Side-chain swaps in an antibody Fv against an ASCH domain-containing protein

The target is an ASCH domain-containing protein from Bacillota.

Target sequence: MSELLTNELLALVLSGKKRATASSLLAFEAEGARLPEVGDYSIVTDWAGTPCCIIRTTAVTVLPFCEMTYGICSREGEDETLESWQRGHRRFFTEEGAELGYEFAEDMPIVFEEFEVVYRK

Starting Fv, with heavy (HC) and light (LC) chains each numbered sequentially: VH: EVQLVESGGGLVQPGGSLRLSCAASGFTFSEFVMNWVRQAPGKGLEWVSYIGLDGDYKYYADSVKGRFTISRDNAKNSLYLQMNSLRAEDTAVYYCAREYFDIEDYEIIVGGDYWGQGTLVTVSS VL: DIVMTQSPLSLPVTPGEPASISCRSSQSVVDRNGLSLLDWYLQKPGQSPQLLIYLGSNRYSGVPDRFSGSGSGTDFTLKISRVEAEDVGVYYCMQILNLSTFGQGTRLEIK

Structure prediction before any mutation:
């Protein structure tokens, strides 16, 4: 993930347009990381690592990539269409998979996390 | 200075209802998430409920879920706890607390920095 | 739910001596950025709780430097290097990663 993309996503969170994020379940497994849970706090940083806001997770849904709908993914606030979301996320998960040791698949499980901002600077 | 003042406690019979209030002053109330925390006589602290900035998201401890309702009125700088179907084990001092966040220059502060004095709820036949 | 367990539950201390309080969580309280979302509070007799330590190891404003927090993951420790009379009260750890859960409390008393 690049500096430009990171700071663009942060701006969407701070504006209230981005209210969700989509991650690969396979990435959590590859890194041994805890899955998000409803009620979690998270501190959100910019590219430089500077804290910019705090969020609380309000919902977590796991679904296959191929079962994503625009009604769900539009809450991420990043894309105007399902096709745009799919194209961007196929690229992202393919690149992440090469780095972490998993392969993108149309039926791979997506962790879709919704959140509210509870503090912004 | 920041002040939180609880009120509305008292004696009530099991199965009864009570509404607690917390009046906030000295800070921009709408910018802070708020919590209720209780402490039974001679016992430890127990988190009860949380409410987000706009009142859209609310969370409850399992022990009170379905019986208690947290709310806030940001125009009146007030936090509320409606307590229904009260039980003897709900007897406690109830505190309101603001959750303080501060993010400055690579420093993060998170915690309940101001608490009210508490209001006593006694549930007894 | 994340269960927080403190030990000891009662801690008599001679003035000027160190004190140590342990807090263990049933699961990690570390967020996705590696921060330990754990607070320590002191409730002095007849008072409301006051924040001492946040994020496992950082002293809140006005807290004397004889108080220190350490640990990560599931095991945390609060230390007082030299106990003073004003330190009497009940100490609580609290996780804030997923909502909030307090430990049972540790009563510190002068013996």
């Amino acid at each position: 993930m690049s500096e430009l993309l990171t700071n663009e996503l942060l701006a969407l969170v701070l504006s209230g347009k981005k209210r969700a994020t989509a991650s690969s379940l396979l990435a959590f497994e590859a890194e041994g990381a805890r899955l998000p849970e409803v009620g979690d706090y998270s501190i959100v940083t910019d590219w430089a690592g500077t804290p910019c806001c705090i969020i609380r997770t309000t919902a977590v849904t796991v679904l296959p990539f191929c079962e994503m709908t625009y009604g769900i993914c539009s809450r991420e606030g990043e894309d105007e269409t399902l096709e745009s979301w799919q194209r961007g996320h196929r690229r992202f998960f393919t690149e992440e998979g090469a780095e972490l040791g998993y392969e993108f698949a149309e039926d791979m499980p997506i962790v879709f996390e919704e959140f509210e901002v509870v503090y912004r600077k | 200075e920041v002040q939180l003042v609880e009120s509305g406690g008292g004696l009530v019979q099991p199965g009864g209802s009570l509404r607690l209030s917390c009046a906030a002053s000295g800070f921009t109330f709408s910018e802070f998430v708020m919590n209720w925390v209780r402490q039974a006589p001679g016992k430890g602290l127990e988190w009860v409920s949380y409410i987000g900035l706009d009142g859209d998201y609310k969370y409850y401890a399992d022990s009170v879920k379905g019986r208690f309702t947290i709310s806030r009125d940001n125009a009146k700088n007030s936090l509320y706890l409606q307590m229904n179907s009260l039980r003897a084990e709900d007897t406690a001092v109830y505190y309101c607390a603001r959750e303080y966040f501060d993010i400055e220059d690579y420093e993060i502060i998170v915690g309940g920095d101001y608490w009210g004095q508490g209001t006593l709820v006694t549930v007894s036949s | 739910d994340i269960v927080m367990t403190q030990s000891p539950l009662s801690l008599p201390v001679t003035p000027g001596e160190p004190a140590s309080i342990s807090c263990r969580s049933s699961q990690s309280v570390v967020d996705r950025n590696g921060l330990s979302l754990l607070d320590w509070y002191l409730q002095k007799p007849g008072q409301s709780p006051q924040l001492l330590i946040y994020l496992g190891s950082n002293r809140y404003s006005g807290v004397p430097d004889r108080f220190s927090g350490s640990g990560s993951g599931t095991d945390f420790t609060l230390k007082i290097s030299r106990v003073e009379a004003e330190d009497v009260g009940v100490y609580y750890c609290m996780q804030i990663l997923n909502l909030s859960t307090f430990g049972q409390g540790t009563r510190l008393e002068i013996k």

All structures here are computed, so every effect on binding is a prediction rather than a measurement.

1. The first swap is HC Tyr57 to Pro in CDR-H2, where the tyrosine rests on target Thr58 and Glu116. Predicted affinity increases, and this becomes the parent sequence. Pro57 meets target Glu116 and Val118, and HC Tyr59 gains a hydrogen bond to the target Thr57 backbone, although HC Tyr50 loses its bond to target Arg56. The compact, rigid residue may seat the loop better against these strands.

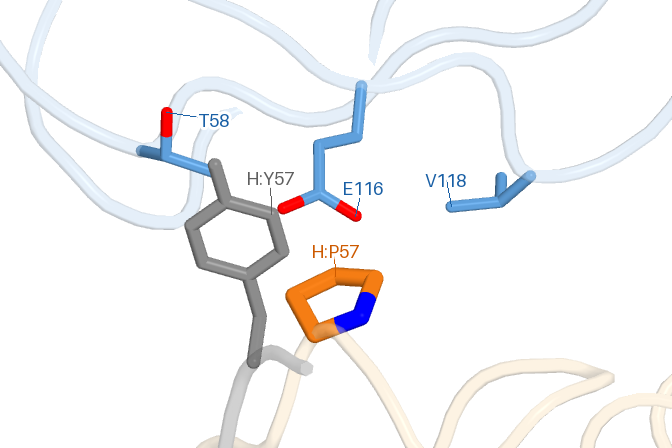
HC Tyr57 to Pro beside target Thr58, Glu116 and Val118, with the old side chain gray, the new one orange and target residues blue. These views use one predicted model apiece and draw its polar contacts as dashes; a bond that most other predictions lack is treated as absent in the text.

2. This variant combines HC Tyr50 to Leu with HC Tyr100 to Arg. Tyr50 (CDR-H2) lies against target Arg56, while Tyr100 (CDR-H3) only grazes target Tyr119. The modelled interface deteriorates sharply, so neither swap is kept. Leu50 hardly reaches Arg56, and Arg100 stays peripheral. Losing an aromatic face beside the arginine is a plausible cost, though the swaps cannot be separated.

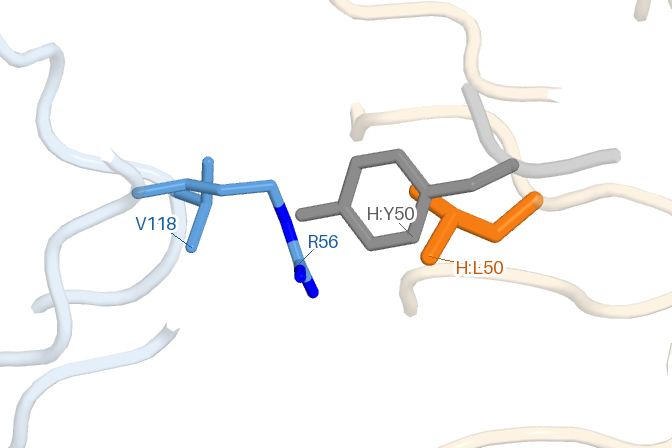
HC Tyr50 to Leu near target Arg56 and Val118.

3. HC Val33 to Thr changes a CDR-H1 residue that contacts target Tyr119. Predicted binding is essentially unchanged, and valine stays. Thr33 just brushes target Val118, suggesting that the valine's contact is dispensable.

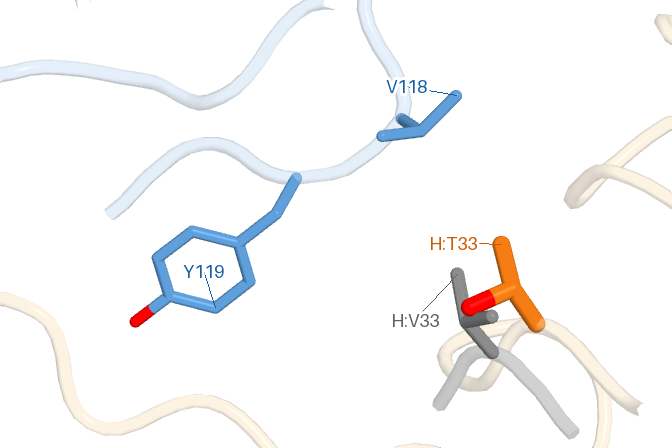
HC Val33 to Thr with target Val118 and Tyr119.

4. In CDR-H3, HC Phe101 to Val shrinks a side chain lying on target Ile54 and Tyr119. The swap is predicted to be beneficial and joins the parent sequence. Valine keeps both partners. The HC Glu104 backbone now hydrogen-bonds to target Lys121, and HC Tyr106 to the target Cys52 backbone, while HC Glu99 loses some bonding. A smaller hydrophobe may let the rest of the loop settle closer.

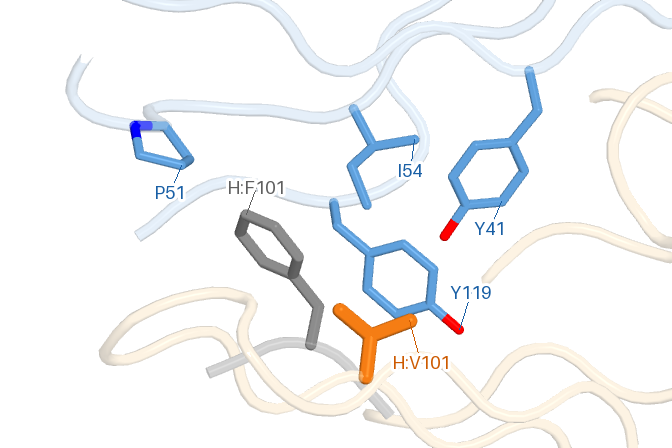
HC Phe101 to Val among target Tyr41, Pro51, Ile54 and Tyr119.

5. HC Glu31 to Ser comes with LC Asn98 to Tyr. Glu31 (CDR-H1) scarcely meets target Tyr119, whereas Asn98 (CDR-L3) hydrogen-bonds to target Asp40 and the Val38 backbone. Predicted affinity decreases greatly, and the parent sequence stands. Ser31 contacts target Tyr119 and bonds to the Arg120 backbone, but Tyr98 merely leans on Val38, and the pose shifts. The lost asparagine bonds are a likely contributor.

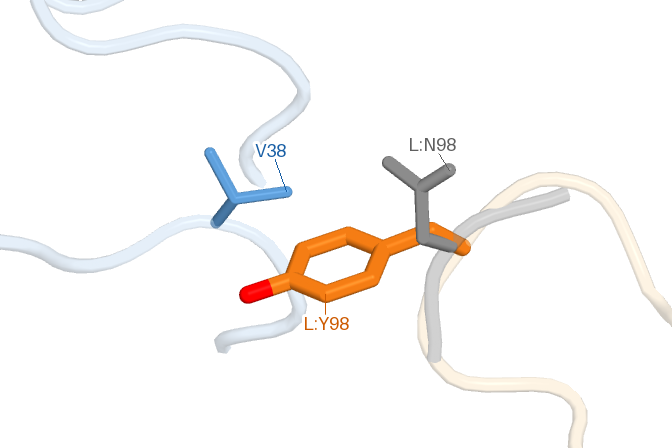
LC Asn98 to Tyr by target Val38, with the old binder overlaid on the new pose.

6. The swaps here are HC Tyr59 to Asn and LC Leu99 to Phe. Tyr59 (CDR-H2) covers target Val38, Gly39 and Arg56 and bonds to the Thr57 backbone; Leu99 (CDR-L3) pairs backbones with target Gly39. The variant is inferior by the score and is dropped. Phe99 preserves that pairing and adds contact with Val38, which Asn59 barely reaches. The short amide probably cannot replace the tyrosine's broad coverage, although Phe99 may also contribute.

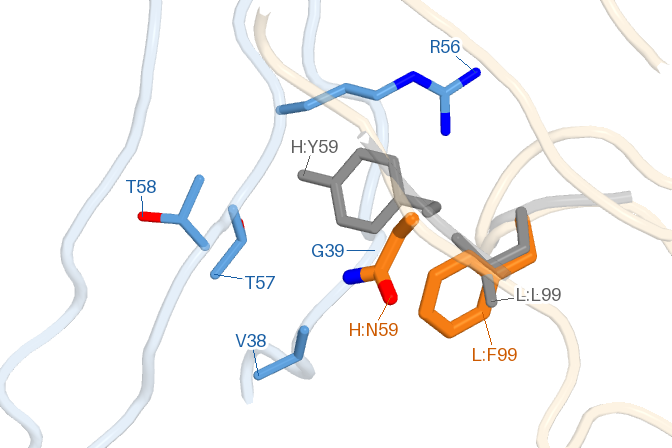
HC Tyr59 to Asn and LC Leu99 to Phe around target Val38, Gly39, Arg56 and Thr57.

7. HC Pro57 to Tyr is paired with HC Ile103 to Val. The proline touches target Glu116 and Val118, and the CDR-H3 isoleucine touches target Tyr119. Predicted binding is strongly reduced, so both swaps are discarded. Tyr57 returns to target Thr58 and Glu116, HC Tyr59 loses its bond to target Thr57, and Val103 contacts target Lys121 instead. Undoing the first variant's gain probably explains part of the drop.

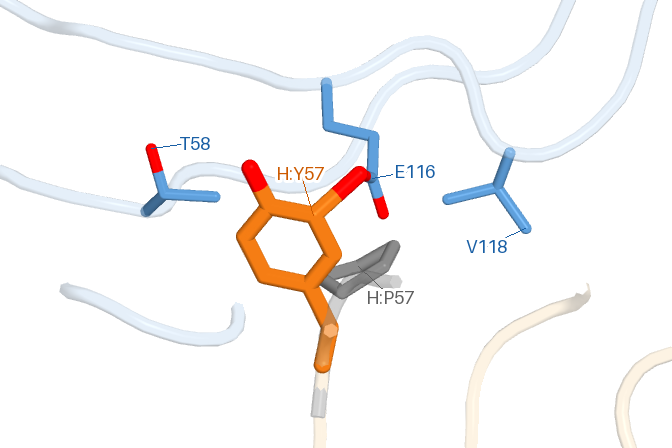
HC Pro57 to Tyr facing target Thr58, Glu116 and Val118.

8. HC Val101 to Ala and HC Ile109 to Tyr both alter CDR-H3. Val101 sits on target Ile54 and Tyr119, and Ile109 on target Tyr41 and Ile43. Together they are predicted to be deleterious and are not retained. Ala101 touches Tyr119 and bonds to it through its backbone but loses Ile54, while Tyr109 finds no stable partner. Poorer hydrophobic packing at either site could be responsible.

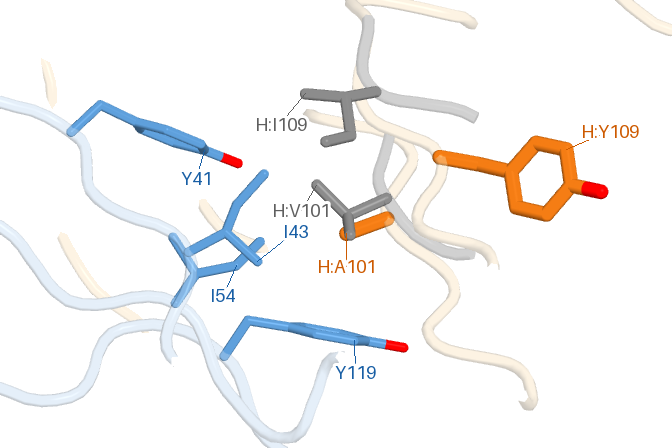
HC Val101 to Ala and HC Ile109 to Tyr with target Tyr41, Ile43, Ile54 and Tyr119.

9. HC Tyr106 to Leu replaces a CDR-H3 residue that spans target Pro51 through Ile54 plus Lys121 and bonds to the Cys52 backbone. The swap is predicted to be neutral, and tyrosine remains. Leu106 settles on target Ile43 and Pro51. That hydrophobic contact may compensate, or the tyrosine may contribute less than its footprint suggests.

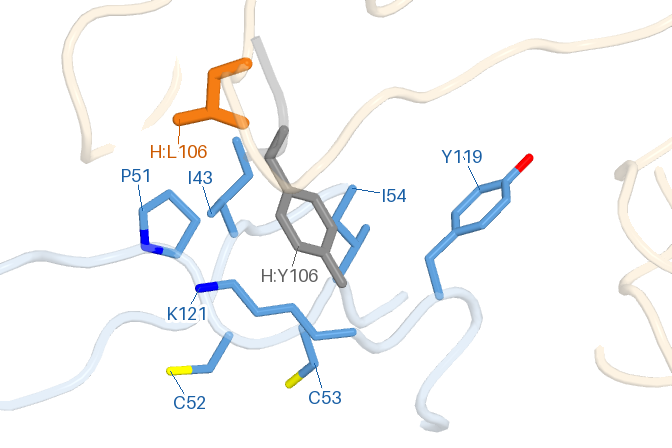
HC Tyr106 to Leu near target Ile43, Pro51, Cys52, Ile54 and Lys121.

10. LC Gln27 to Trp changes a CDR-L1 residue in marginal contact with target Arg34 and Glu37. Predicted affinity holds about level, leaving the parent sequence as it is. The indole lies against Arg34, while HC Glu104 loses its backbone bond to target Lys121. Extra packing on this target loop apparently brings little net gain.

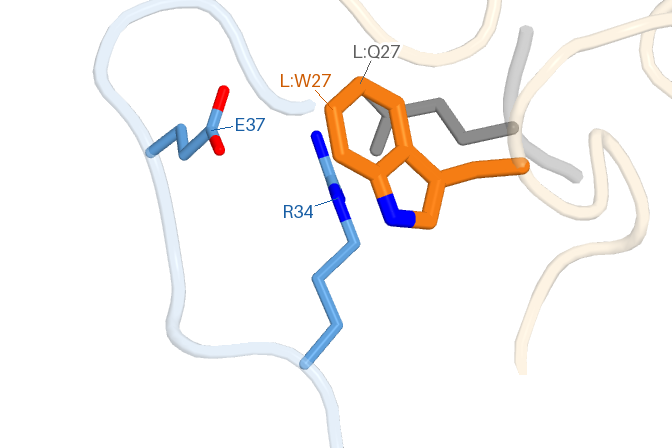
LC Gln27 to Trp beside target Arg34 and Glu37.

11. LC Asn98 to Pro, made alone, replaces the residue bonded to target Asp40 and the Val38 backbone. The modelled interface deteriorates, and asparagine is kept. Proline contacts target Val38 and Gly39 without either bond, and the pose shifts, with contact changes like those in variant 5. This suggests that the asparagine's hydrogen bonds help orient the Fv.

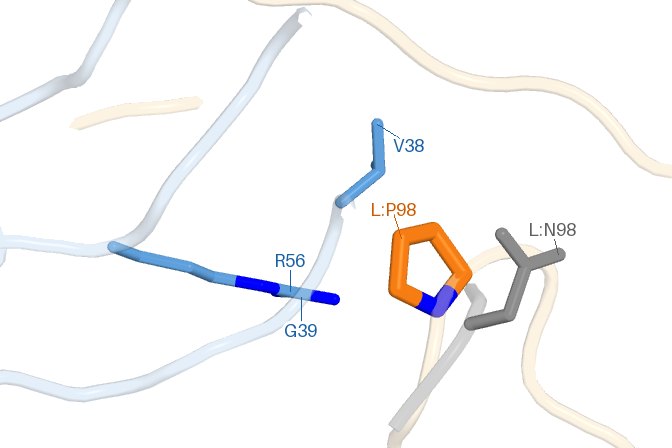
LC Asn98 to Pro by target Val38, Gly39 and Arg56, with the old binder overlaid on the new pose.

12. In CDR-H2, HC Tyr50 to Asp accompanies HC Leu53 to Trp. Tyr50 rests on target Arg56, and Leu53 skims target Val118 and Tyr119. Predicted binding is reduced, so the pair is set aside. Asp50 forms a salt bridge with Arg56, and Trp53 contacts Val118 and bonds to the target backbone at Val117 and Val118. These gains do not explain the result; losing the Tyr50 ring, or the CDR-H3 bonds to target Cys52 and Lys121, may outweigh them.

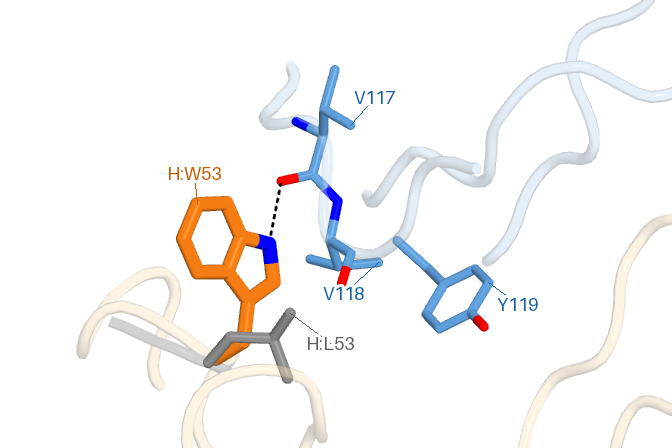
HC Leu53 to Trp alongside target Val117, Val118 and Tyr119.

13. HC Glu31 to Leu is combined with HC Ile103 to Met. Both old residues face target Tyr119, Glu31 only faintly. This variant is far inferior by the score and is not carried forward. Leu31 remains marginal, while Met103 spreads over target Pro51 through Ile54, Tyr119 and Arg120. HC Tyr106 loses its hold on target Cys52, so methionine may be displacing a neighbor, though its effect is not isolated.

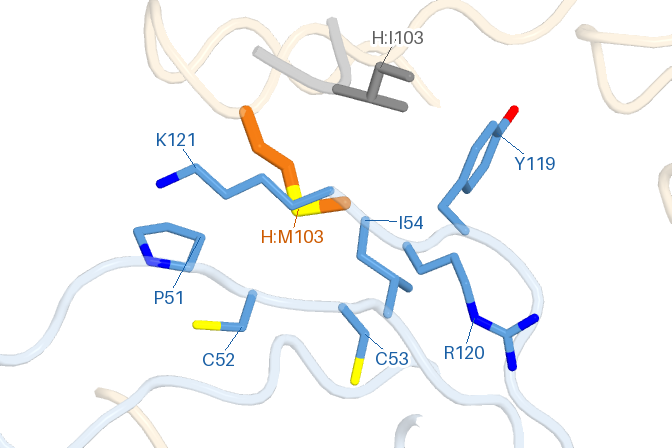
HC Ile103 to Met among target Pro51 through Ile54, Tyr119 and Arg120.

14. LC Ile96 to Phe and LC Leu97 to Tyr alter adjacent CDR-L3 positions. Ile96 hardly reaches target Tyr41 and Arg56, and Leu97 pairs backbones with Tyr41. The modelled interface improves, and both swaps enter the parent sequence. Phe96 packs against Tyr41, while Tyr97 keeps the backbone bond and reaches target Arg34. The HC Val33 backbone also gains a bond to target Tyr119. The rings plausibly fill unused space, but neither can be credited alone.

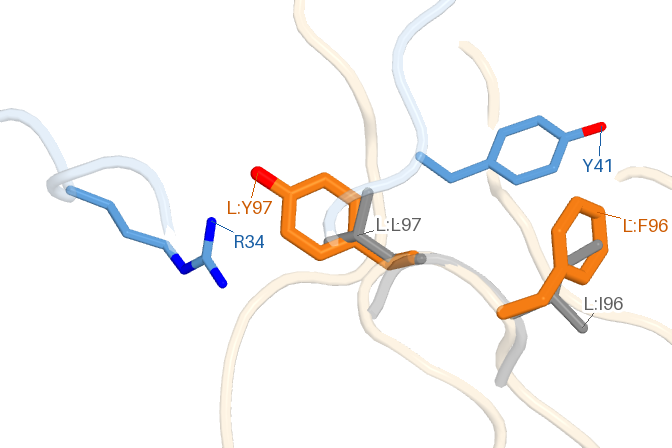
LC Ile96 to Phe and LC Leu97 to Tyr with target Arg34 and Tyr41.

Variant 14 is the best design overall, carrying HC Pro57, HC Val101, LC Phe96 and LC Tyr97. It is far superior to the start by the score, and its interface is predicted with confidence.

Final sequence: VH: EVQLVESGGGLVQPGGSLRLSCAASGFTFSEFVMNWVRQAPGKGLEWVSYIGLDGDPKYYADSVKGRFTISRDNAKNSLYLQMNSLRAEDTAVYYCAREYVDIEDYEIIVGGDYWGQGTLVTVSS VL: DIVMTQSPLSLPVTPGEPASISCRSSQSVVDRNGLSLLDWYLQKPGQSPQLLIYLGSNRYSGVPDRFSGSGSGTDFTLKISRVEAEDVGVYYCMQFYNLSTFGQGTRLEIK

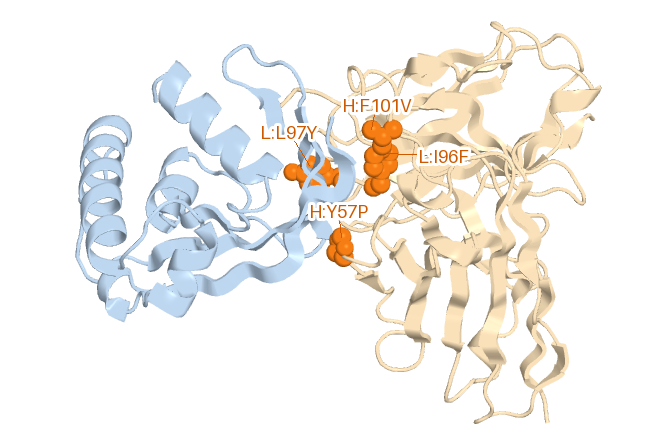
The final complex, with the target pale blue, the binder pale orange and side chains that differ from the start as orange spheres.

The predictions favor a binder that holds target Val38 through Tyr41 with hydrogen bonds, from LC Asn98 and the backbones of LC 97 and 99. They also favor the aromatic pair at LC 96 and 97, facing target Tyr41 and Arg34. In CDR-H2 the preference is for proline at HC 57 and, judging from paired swaps, tyrosines at HC 50 and 59 around target Arg56. In CDR-H3 it is for valine at HC 101 against target Ile54 and Tyr119 and, less certainly, isoleucines at HC 103 and 109. HC 33, HC 106 and LC 27 tolerate the swaps tried. The models argue against removing the LC Asn98 amide, trading away the rings around target Arg56, or assuming that more contacts mean higher predicted affinity.